A helical minibinder against the lipoprotein LptE

The target was the LPS-assembly lipoprotein LptE from Pseudomonadota: MARRRTLFGAALTAPLFTACGFALRKPPKFAFRSIALAMPATSTLGTELRRQLEGTGSVQVITDPAQLGKAEAVLESPGDVRERVVVSVTATGEVRELTLRIRFSFRLRTADGRELLPMSEITRQIDQSYAESAALSKEQEGLMLYQNMQSDIVQQVMRRLATAHL

The starting design was a 64-residue minibinder: NDDEDEEDRIMYFFLRGIRQQLQFAIQDLEEDEDGDEDELDILKQMLHFVNFMIELLEWRARQQ

A model of the two together, with the target as the first chain:
Amino acid sequence: MARRRTLFGAALTAPLFTACGFALRKPPKFAFRSIALAMPATSTLGTELRRQLEGTGSVQVITDPAQLGKAEAVLESPGDVRERVVVSVTATGEVRELTLRIRFSFRLRTADGRELLPMSEITRQIDQSYAESAALSKEQEGLMLYQNMQSDIVQQVMRRLATAHL
Amino acid sequence: NDDEDEEDRIMYFFLRGIRQQLQFAIQDLEEDEDGDEDELDILKQMLHFVNFMIELLEWRARQQ
Repeated sequence: MARRRTLFGAALTAPLFTACGFALRKPPKFAFRSIALAMPATSTLGTELRRQLEGTGSVQVITDPAQLGKAEAVLESPGDVRERVVVSVTATGEVRELTLRIRFSFRLRTADGRELLPMSEITRQIDQSYAESAALSKEQEGLMLYQNMQSDIVQQVMRRLATAHL
Repeated sequence: NDDEDEEDRIMYFFLRGIRQQLQFAIQDLEEDEDGDEDELDILKQMLHFVNFMIELLEWRARQQ
């Protein structure tokens, strides 16, 4: 009776300790323990990226321009560019179809300027049907589409950062 | 198009001018025995970002 309860309790805690030991033996998710984000403070993509990086619990994020040189890695970007391109119009000139696009260019370097990841650009786009009779709901849909594309870009950036080596 | 190319060309020359000014400021600060190491570090990070912007414009030109 007592031996079975003791073994059961030990069995439940052993997997947790094994998982922690296993995780400690794997390479870190990122090769760096600190990263500076050298990009516009007004970027919602940058804000989401900061939150995702902080959420890993394994990397310190530096956004203060005066402190960028203290990070092991520095991500540089001019911010994302958002485009709303009319694809088609009705016979009366009203918008019928849009392409919504985000482009995000970035590079990763060390504080002293050594390249960790080369310059690259991530583009996401999606087509949206539009109607003036539903303009309010279509504008709200567009905001959600941009947010979804932004989040996908952030996840792609996270994956690329995980490939970097000091 | 011609308008985007002209804007990129103007920005390119402007950034090269800024790079030169940063390079001079860094050199002056490195030669100063009383130079502030924190100011030097900030200038070097600014130089890295300016170089990044120049490289980005060069990269975009190659994609066309």

The site lay across several strands of LptE, their adjoining loops and a short helical stretch, and the binder met it with its second helix. At one end, binder Ile42 and Gln45 rested against target Ala66, Leu68 and Gly69. Further along, binder Phe49, Phe52, Met53, Leu56 and Trp59 covered a surface running from target Ala38 past Pro78 to Met119, with the target's Arg107 and Arg109 alongside. All structures and binding outcomes here were computed, and none was measured.

The first step was Phe52Met/Leu56Phe. Binder Phe52 had spread over target Glu76, Ser77, Pro78, Phe106, Arg107 and Met119, while Leu56 had touched target Pro78, Ser105 and Met119. Predicted affinity fell, and the starting design remained the running best. The variant could not be placed reliably on LptE, and this step alone could not separate the two replacements.

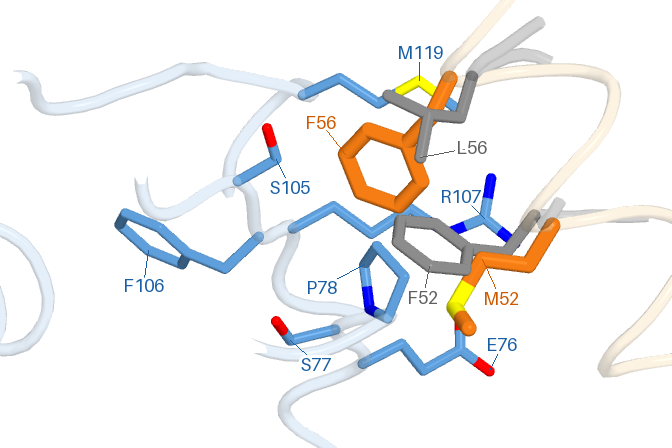
Phe52Met/Leu56Phe near target Pro78, Ser105 and Met119, with old side chains in gray, new ones in orange and target residues in blue. In every panel, a dashed line is a polar contact in that particular model; the discussion ignores those that don't recur across predictions.

Next came Phe52Met alone, exchanging that same broadly contacting ring for a flexible thioether. The modelled interaction got weaker, and phenylalanine stayed. Again there was no dependable pose. Methionine is also hydrophobic, so the position probably needed the breadth or rigidity of the ring.

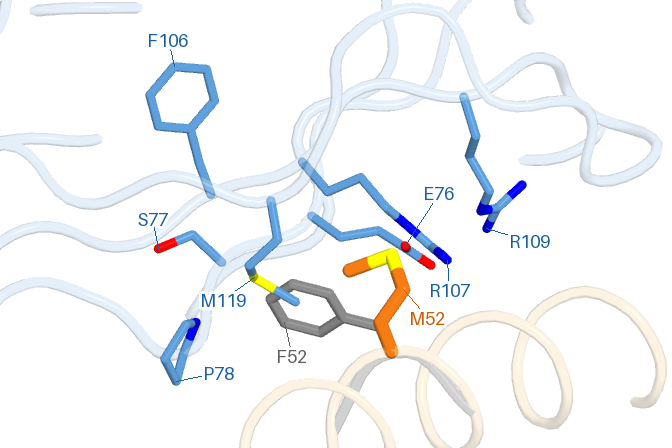
Phe52Met laid onto the earlier design's pose, among target Glu76, Pro78, Arg107 and Met119.

Arg16Lys/Leu56Tyr changed a first-helix residue with no steady target contact, along with the leucine over target Pro78, Ser105 and Met119. Predicted affinity rose, and this became the running best. Tyr56 kept the leucine's partners, and Lys16 stayed out of the interface. A larger ring covering the same patch was the likelier cause, though neither replacement was tested alone.

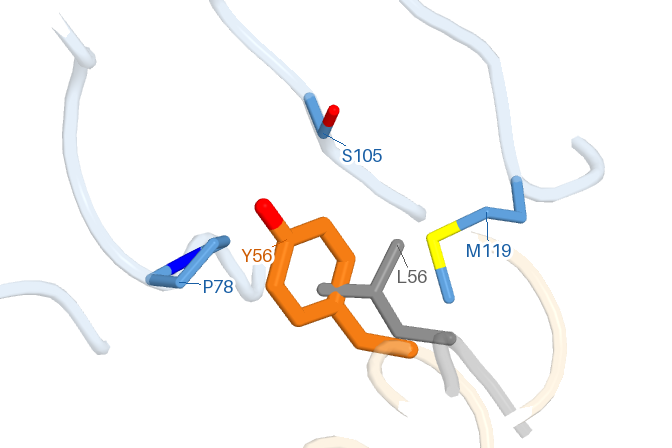
Leu56Tyr beside target Pro78, Ser105 and Met119.

Ile42Gln/Trp59Asn altered both ends of the binding face, where the isoleucine had met target Ala66 and the tryptophan had lain on target Met119, Ser120 and Glu121. By the model, the variant was far less likely to bind, and it was dropped. Its position on the target was uncertain. Polar amides presumably gave up useful nonpolar packing at one end or both.

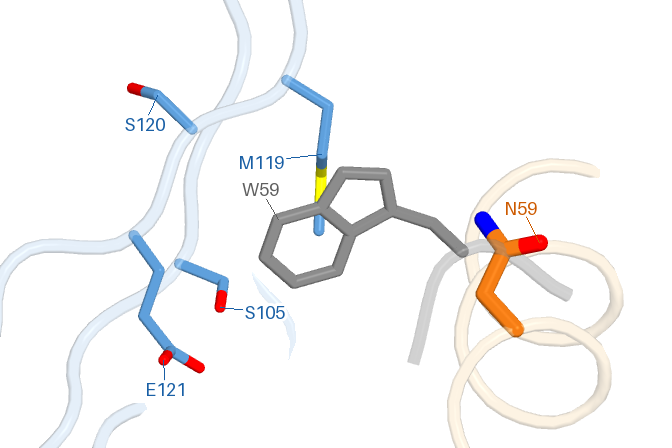
Trp59Asn with target Met119, Ser120 and Glu121.

In Asp41Glu/His48Arg, the old aspartate had only grazed target Gly69, and the histidine had leaned on target Arg109. The modelled interaction got stronger, and both replacements were carried forward. Glu41 reached target Ala66, and binder Glu4 gained a salt bridge to target Arg103. Yet Arg48 sat near the like charge of target Arg109, while binder Gln45 lost its contact with target Gly69 and its hydrogen bonds to Arg109 and the Ala111 backbone. These mixed changes did not clearly explain the gain.

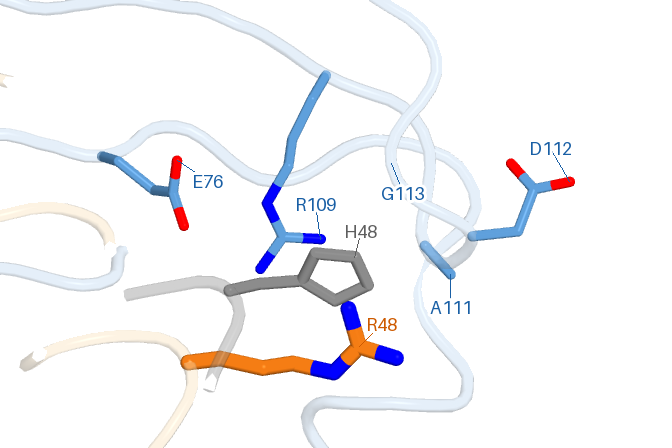
His48Arg near target Glu76, Arg109 and Ala111.

Tyr56Thr then replaced the ring lying over target Pro78, Ser105 and Met119. Predicted affinity fell steeply, so tyrosine was retained. No convincing pose emerged. Threonine was probably too short to cover a patch that leucine and tyrosine both reached, and its branched side chain is also less suited to a helix.

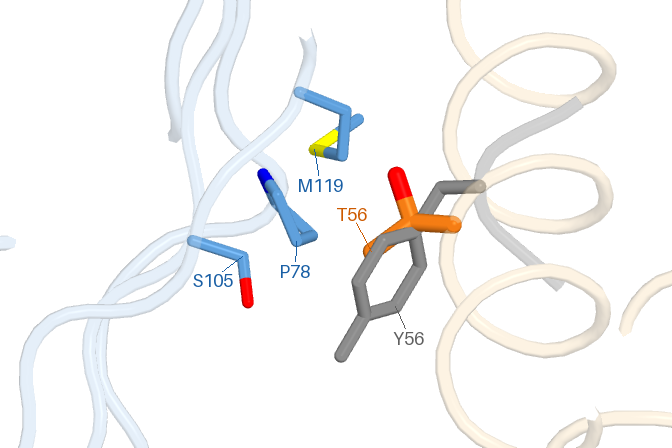
Tyr56Thr beside target Pro78, Ser105 and Met119.

The following step, Ile42Tyr/Glu55Gly/Tyr56Thr, involved the same tyrosine, the isoleucine now touching target Pro65, and a glutamate salt-bridged to target Arg107. The combination was expected to hurt badly and was set aside. It could not be positioned with confidence. Since Tyr56Thr had been very costly by itself, little could be learned about the other two replacements.

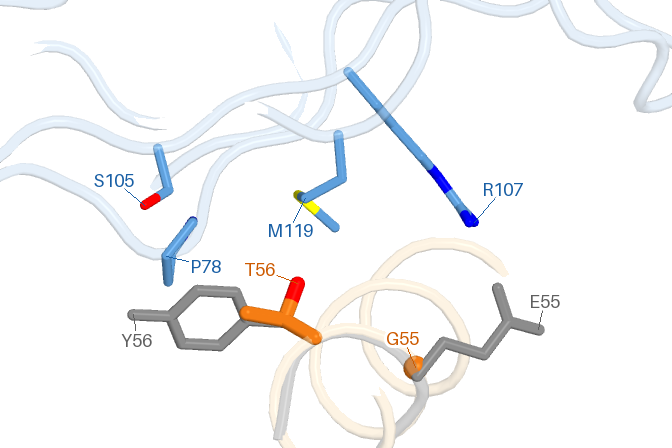
Tyr56Thr and Glu55Gly laid onto the earlier design's pose, with target Pro78, Ser105, Arg107 and Met119.

Asp38Glu lengthened a side chain that had just brushed target Ala66. Predicted affinity was essentially unchanged, and the running best kept its aspartate. Glu38 did settle against that alanine, but this peripheral contact apparently added little.

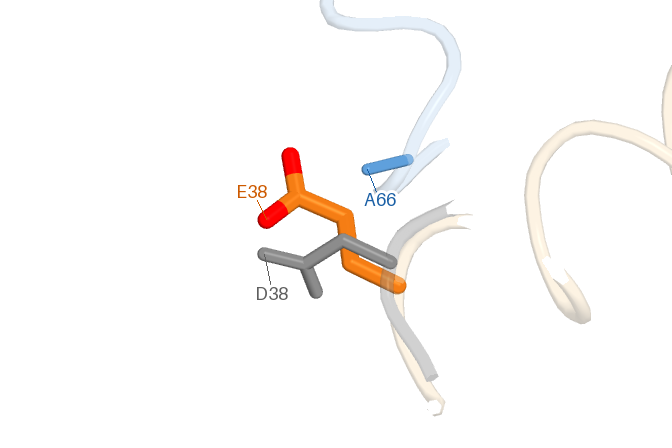
Asp38Glu next to target Ala66.

Phe49Tyr added a hydroxyl to the ring resting on target Ala38 and Met39. The model made this design more likely to bind, and it became the running best. Tyr49 stayed against target Ala38 and formed a hydrogen bond to the backbone of target Ser77, while binder Asp38 gained contact with target Ala66. The hydroxyl plausibly supplied a polar anchor while preserving aromatic packing.

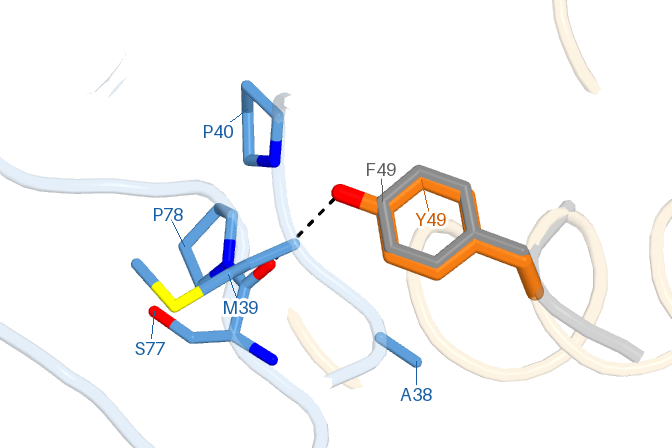
Phe49Tyr among target Ala38, Met39 and Ser77.

Glu4Asp/Met53Phe came next. The glutamate had paired with target Arg103 while lying near the like charge of target Glu83, and the methionine had touched target Pro78. The modelled interaction weakened, and neither replacement was kept. Asp4 had no lasting contact, whereas Phe53 still met the proline. Binder Arg48 left target Arg109 for a salt bridge with Glu76, a hydrogen bond to the Thr110 backbone and contact with Ala111. Losing the bridge to target Arg103, or a poorer fit of the rigid ring, may have outweighed those gains.

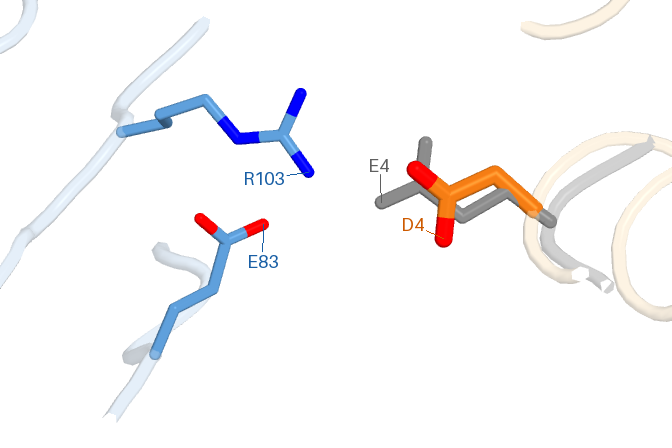
Glu4Asp with target Glu83 and Arg103.

Tyr49His/Glu55Asp changed the tyrosine that engaged target Ala38 and Ser77, and the glutamate paired with target Arg107. Predicted affinity dropped sharply, leaving the running best as it was. The binder shifted, His49 found no steady partner, and binder residues 38, 41 and 42 lost their contacts around target Pro65 and Ala66. Asp55 kept the salt bridge, which pointed toward position 49, although the shorter acid could also have pulled the helix out of place.

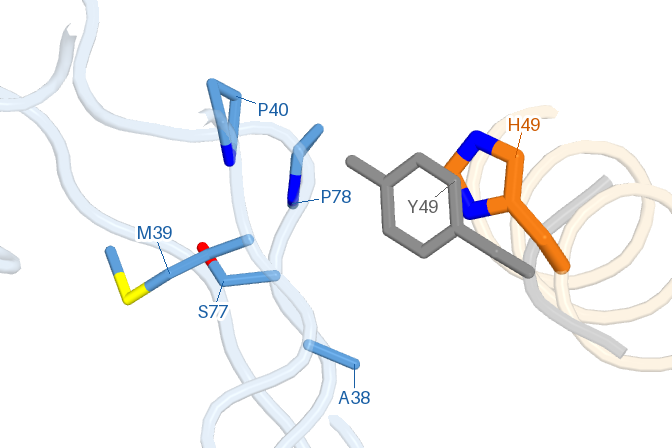
Tyr49His near target Ala38, Met39 and Ser77.

Glu55Lys reversed the charge on the binder's side of the salt bridge to target Arg107. The modelled interaction became much weaker, and glutamate stayed. The pose moved, and Lys55 hardly reached the arginine. The likely reason was that an attraction had become a repulsion.

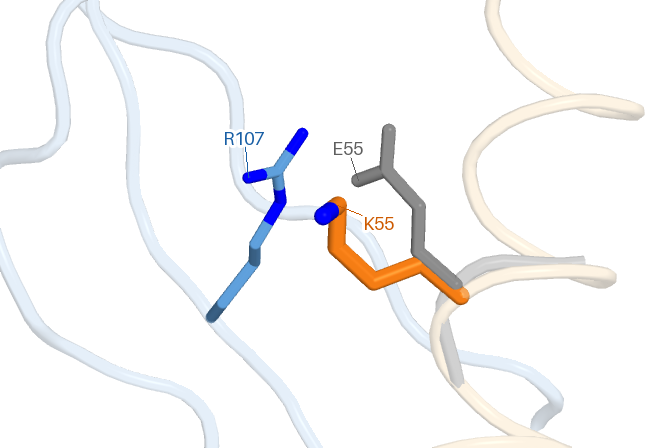
Glu55Lys beside target Arg107.

Ile18Val trimmed a first-helix residue that had no regular partner on LptE. It was expected neither to help nor to hurt, and was not adopted. Valine likewise stayed clear of the target, consistent with a mild change outside the interface.

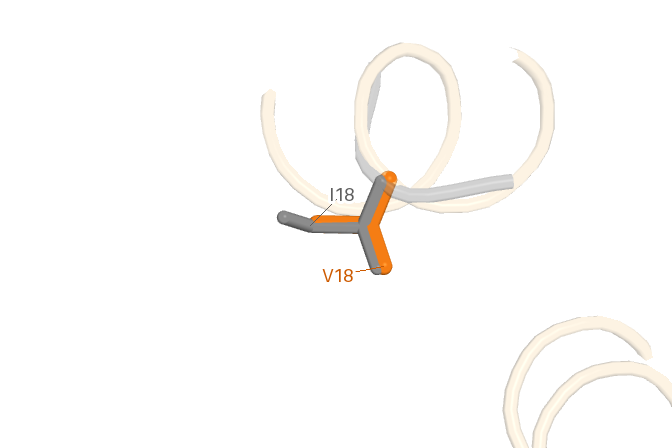
Ile18Val, with no target residue near enough to be drawn.

With Met53Ala, the side chain against target Pro78 was cut to a methyl group. The design was much less likely to bind, by the model, so methionine remained. No reliable pose was found. Alanine probably left a gap over the proline, in the middle of the binding face.

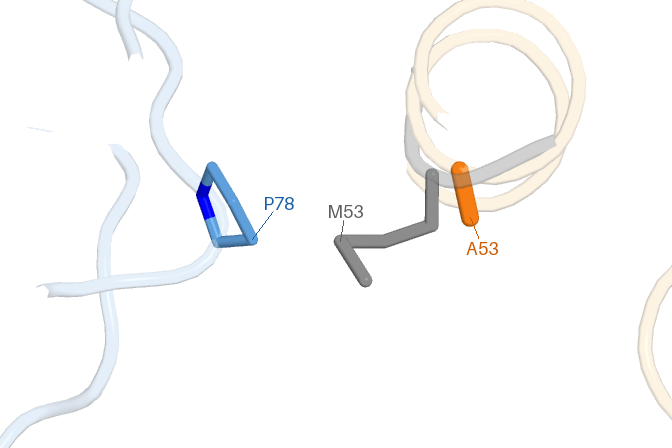
Met53Ala next to target Pro78.

Phe24Leu/Glu31Asp/Arg60Lys changed two first-helix residues without steady target contacts and an arginine close to the like charge of target Arg103. Predicted affinity rose, and all three entered the running best. Leu24 and Asp31 remained outside the interface, and Lys60 still put a positive charge near the same arginine. The contacts neither explained the gain nor singled out a replacement.

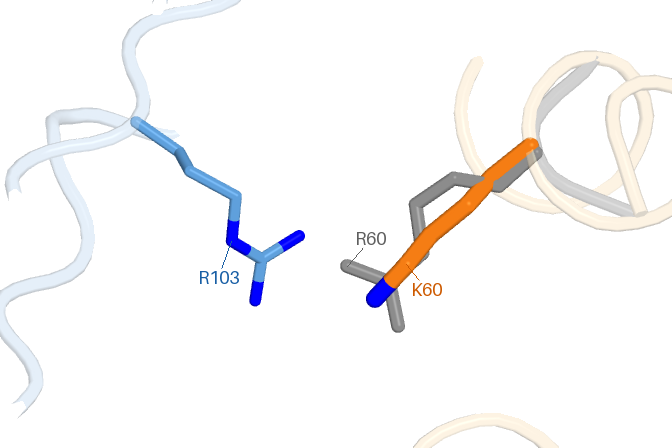
Arg60Lys near target Arg103.

Tyr49Ala removed the ring that lay on target Ala38 and Met39, together with its hydrogen bond to the target's Ser77 backbone. There was a large fall in predicted affinity, and the replacement was discarded. Ala49 made no steady contact, and binder Glu41 and Ile42 came away from the target's Pro65 and Ala66 patch. As the histidine variant had suggested, the tyrosine seemed to help seat that end of the helix.

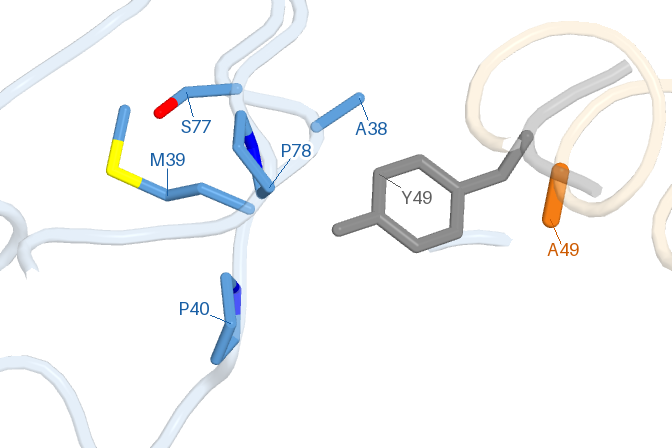
Tyr49Ala among target Ala38, Met39 and Ser77.

The best design overall carried Arg16Lys/Phe24Leu/Glu31Asp/Asp41Glu/His48Arg/Phe49Tyr/Leu56Tyr/Arg60Lys. Its interface was confidently modelled, and its predicted binding was far stronger than at the start. Its sequence was: NDDEDEEDRIMYFFLKGIRQQLQLAIQDLEDDEDGDEDELEILKQMLRYVNFMIEYLEWKARQQ

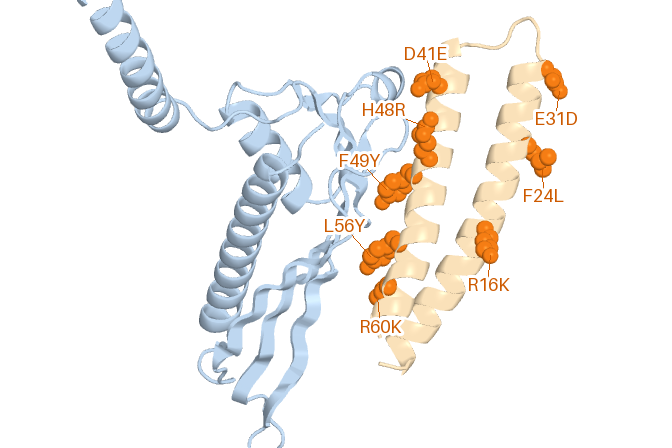
The whole final complex, with LptE in pale blue, the binder in pale orange and side chains that differ from the start as orange spheres.

For this site on LptE, the predictions favored a helix laying large side chains around target Pro78 and Met119: phenylalanine at binder position 52, methionine at 53 and a bulky residue such as tyrosine at 56. They also favored tyrosine at 49, bonded to the target's Ser77 backbone, and glutamate at 55 opposite target Arg107. Hydrophobic residues at 42 and 59, and a Glu4 able to reach target Arg103, looked worth keeping, though they were only changed in combinations. The replacements to avoid, by the model, were small side chains at 49, 53 or 56, methionine in place of the ring at 52, and a positive charge at 55.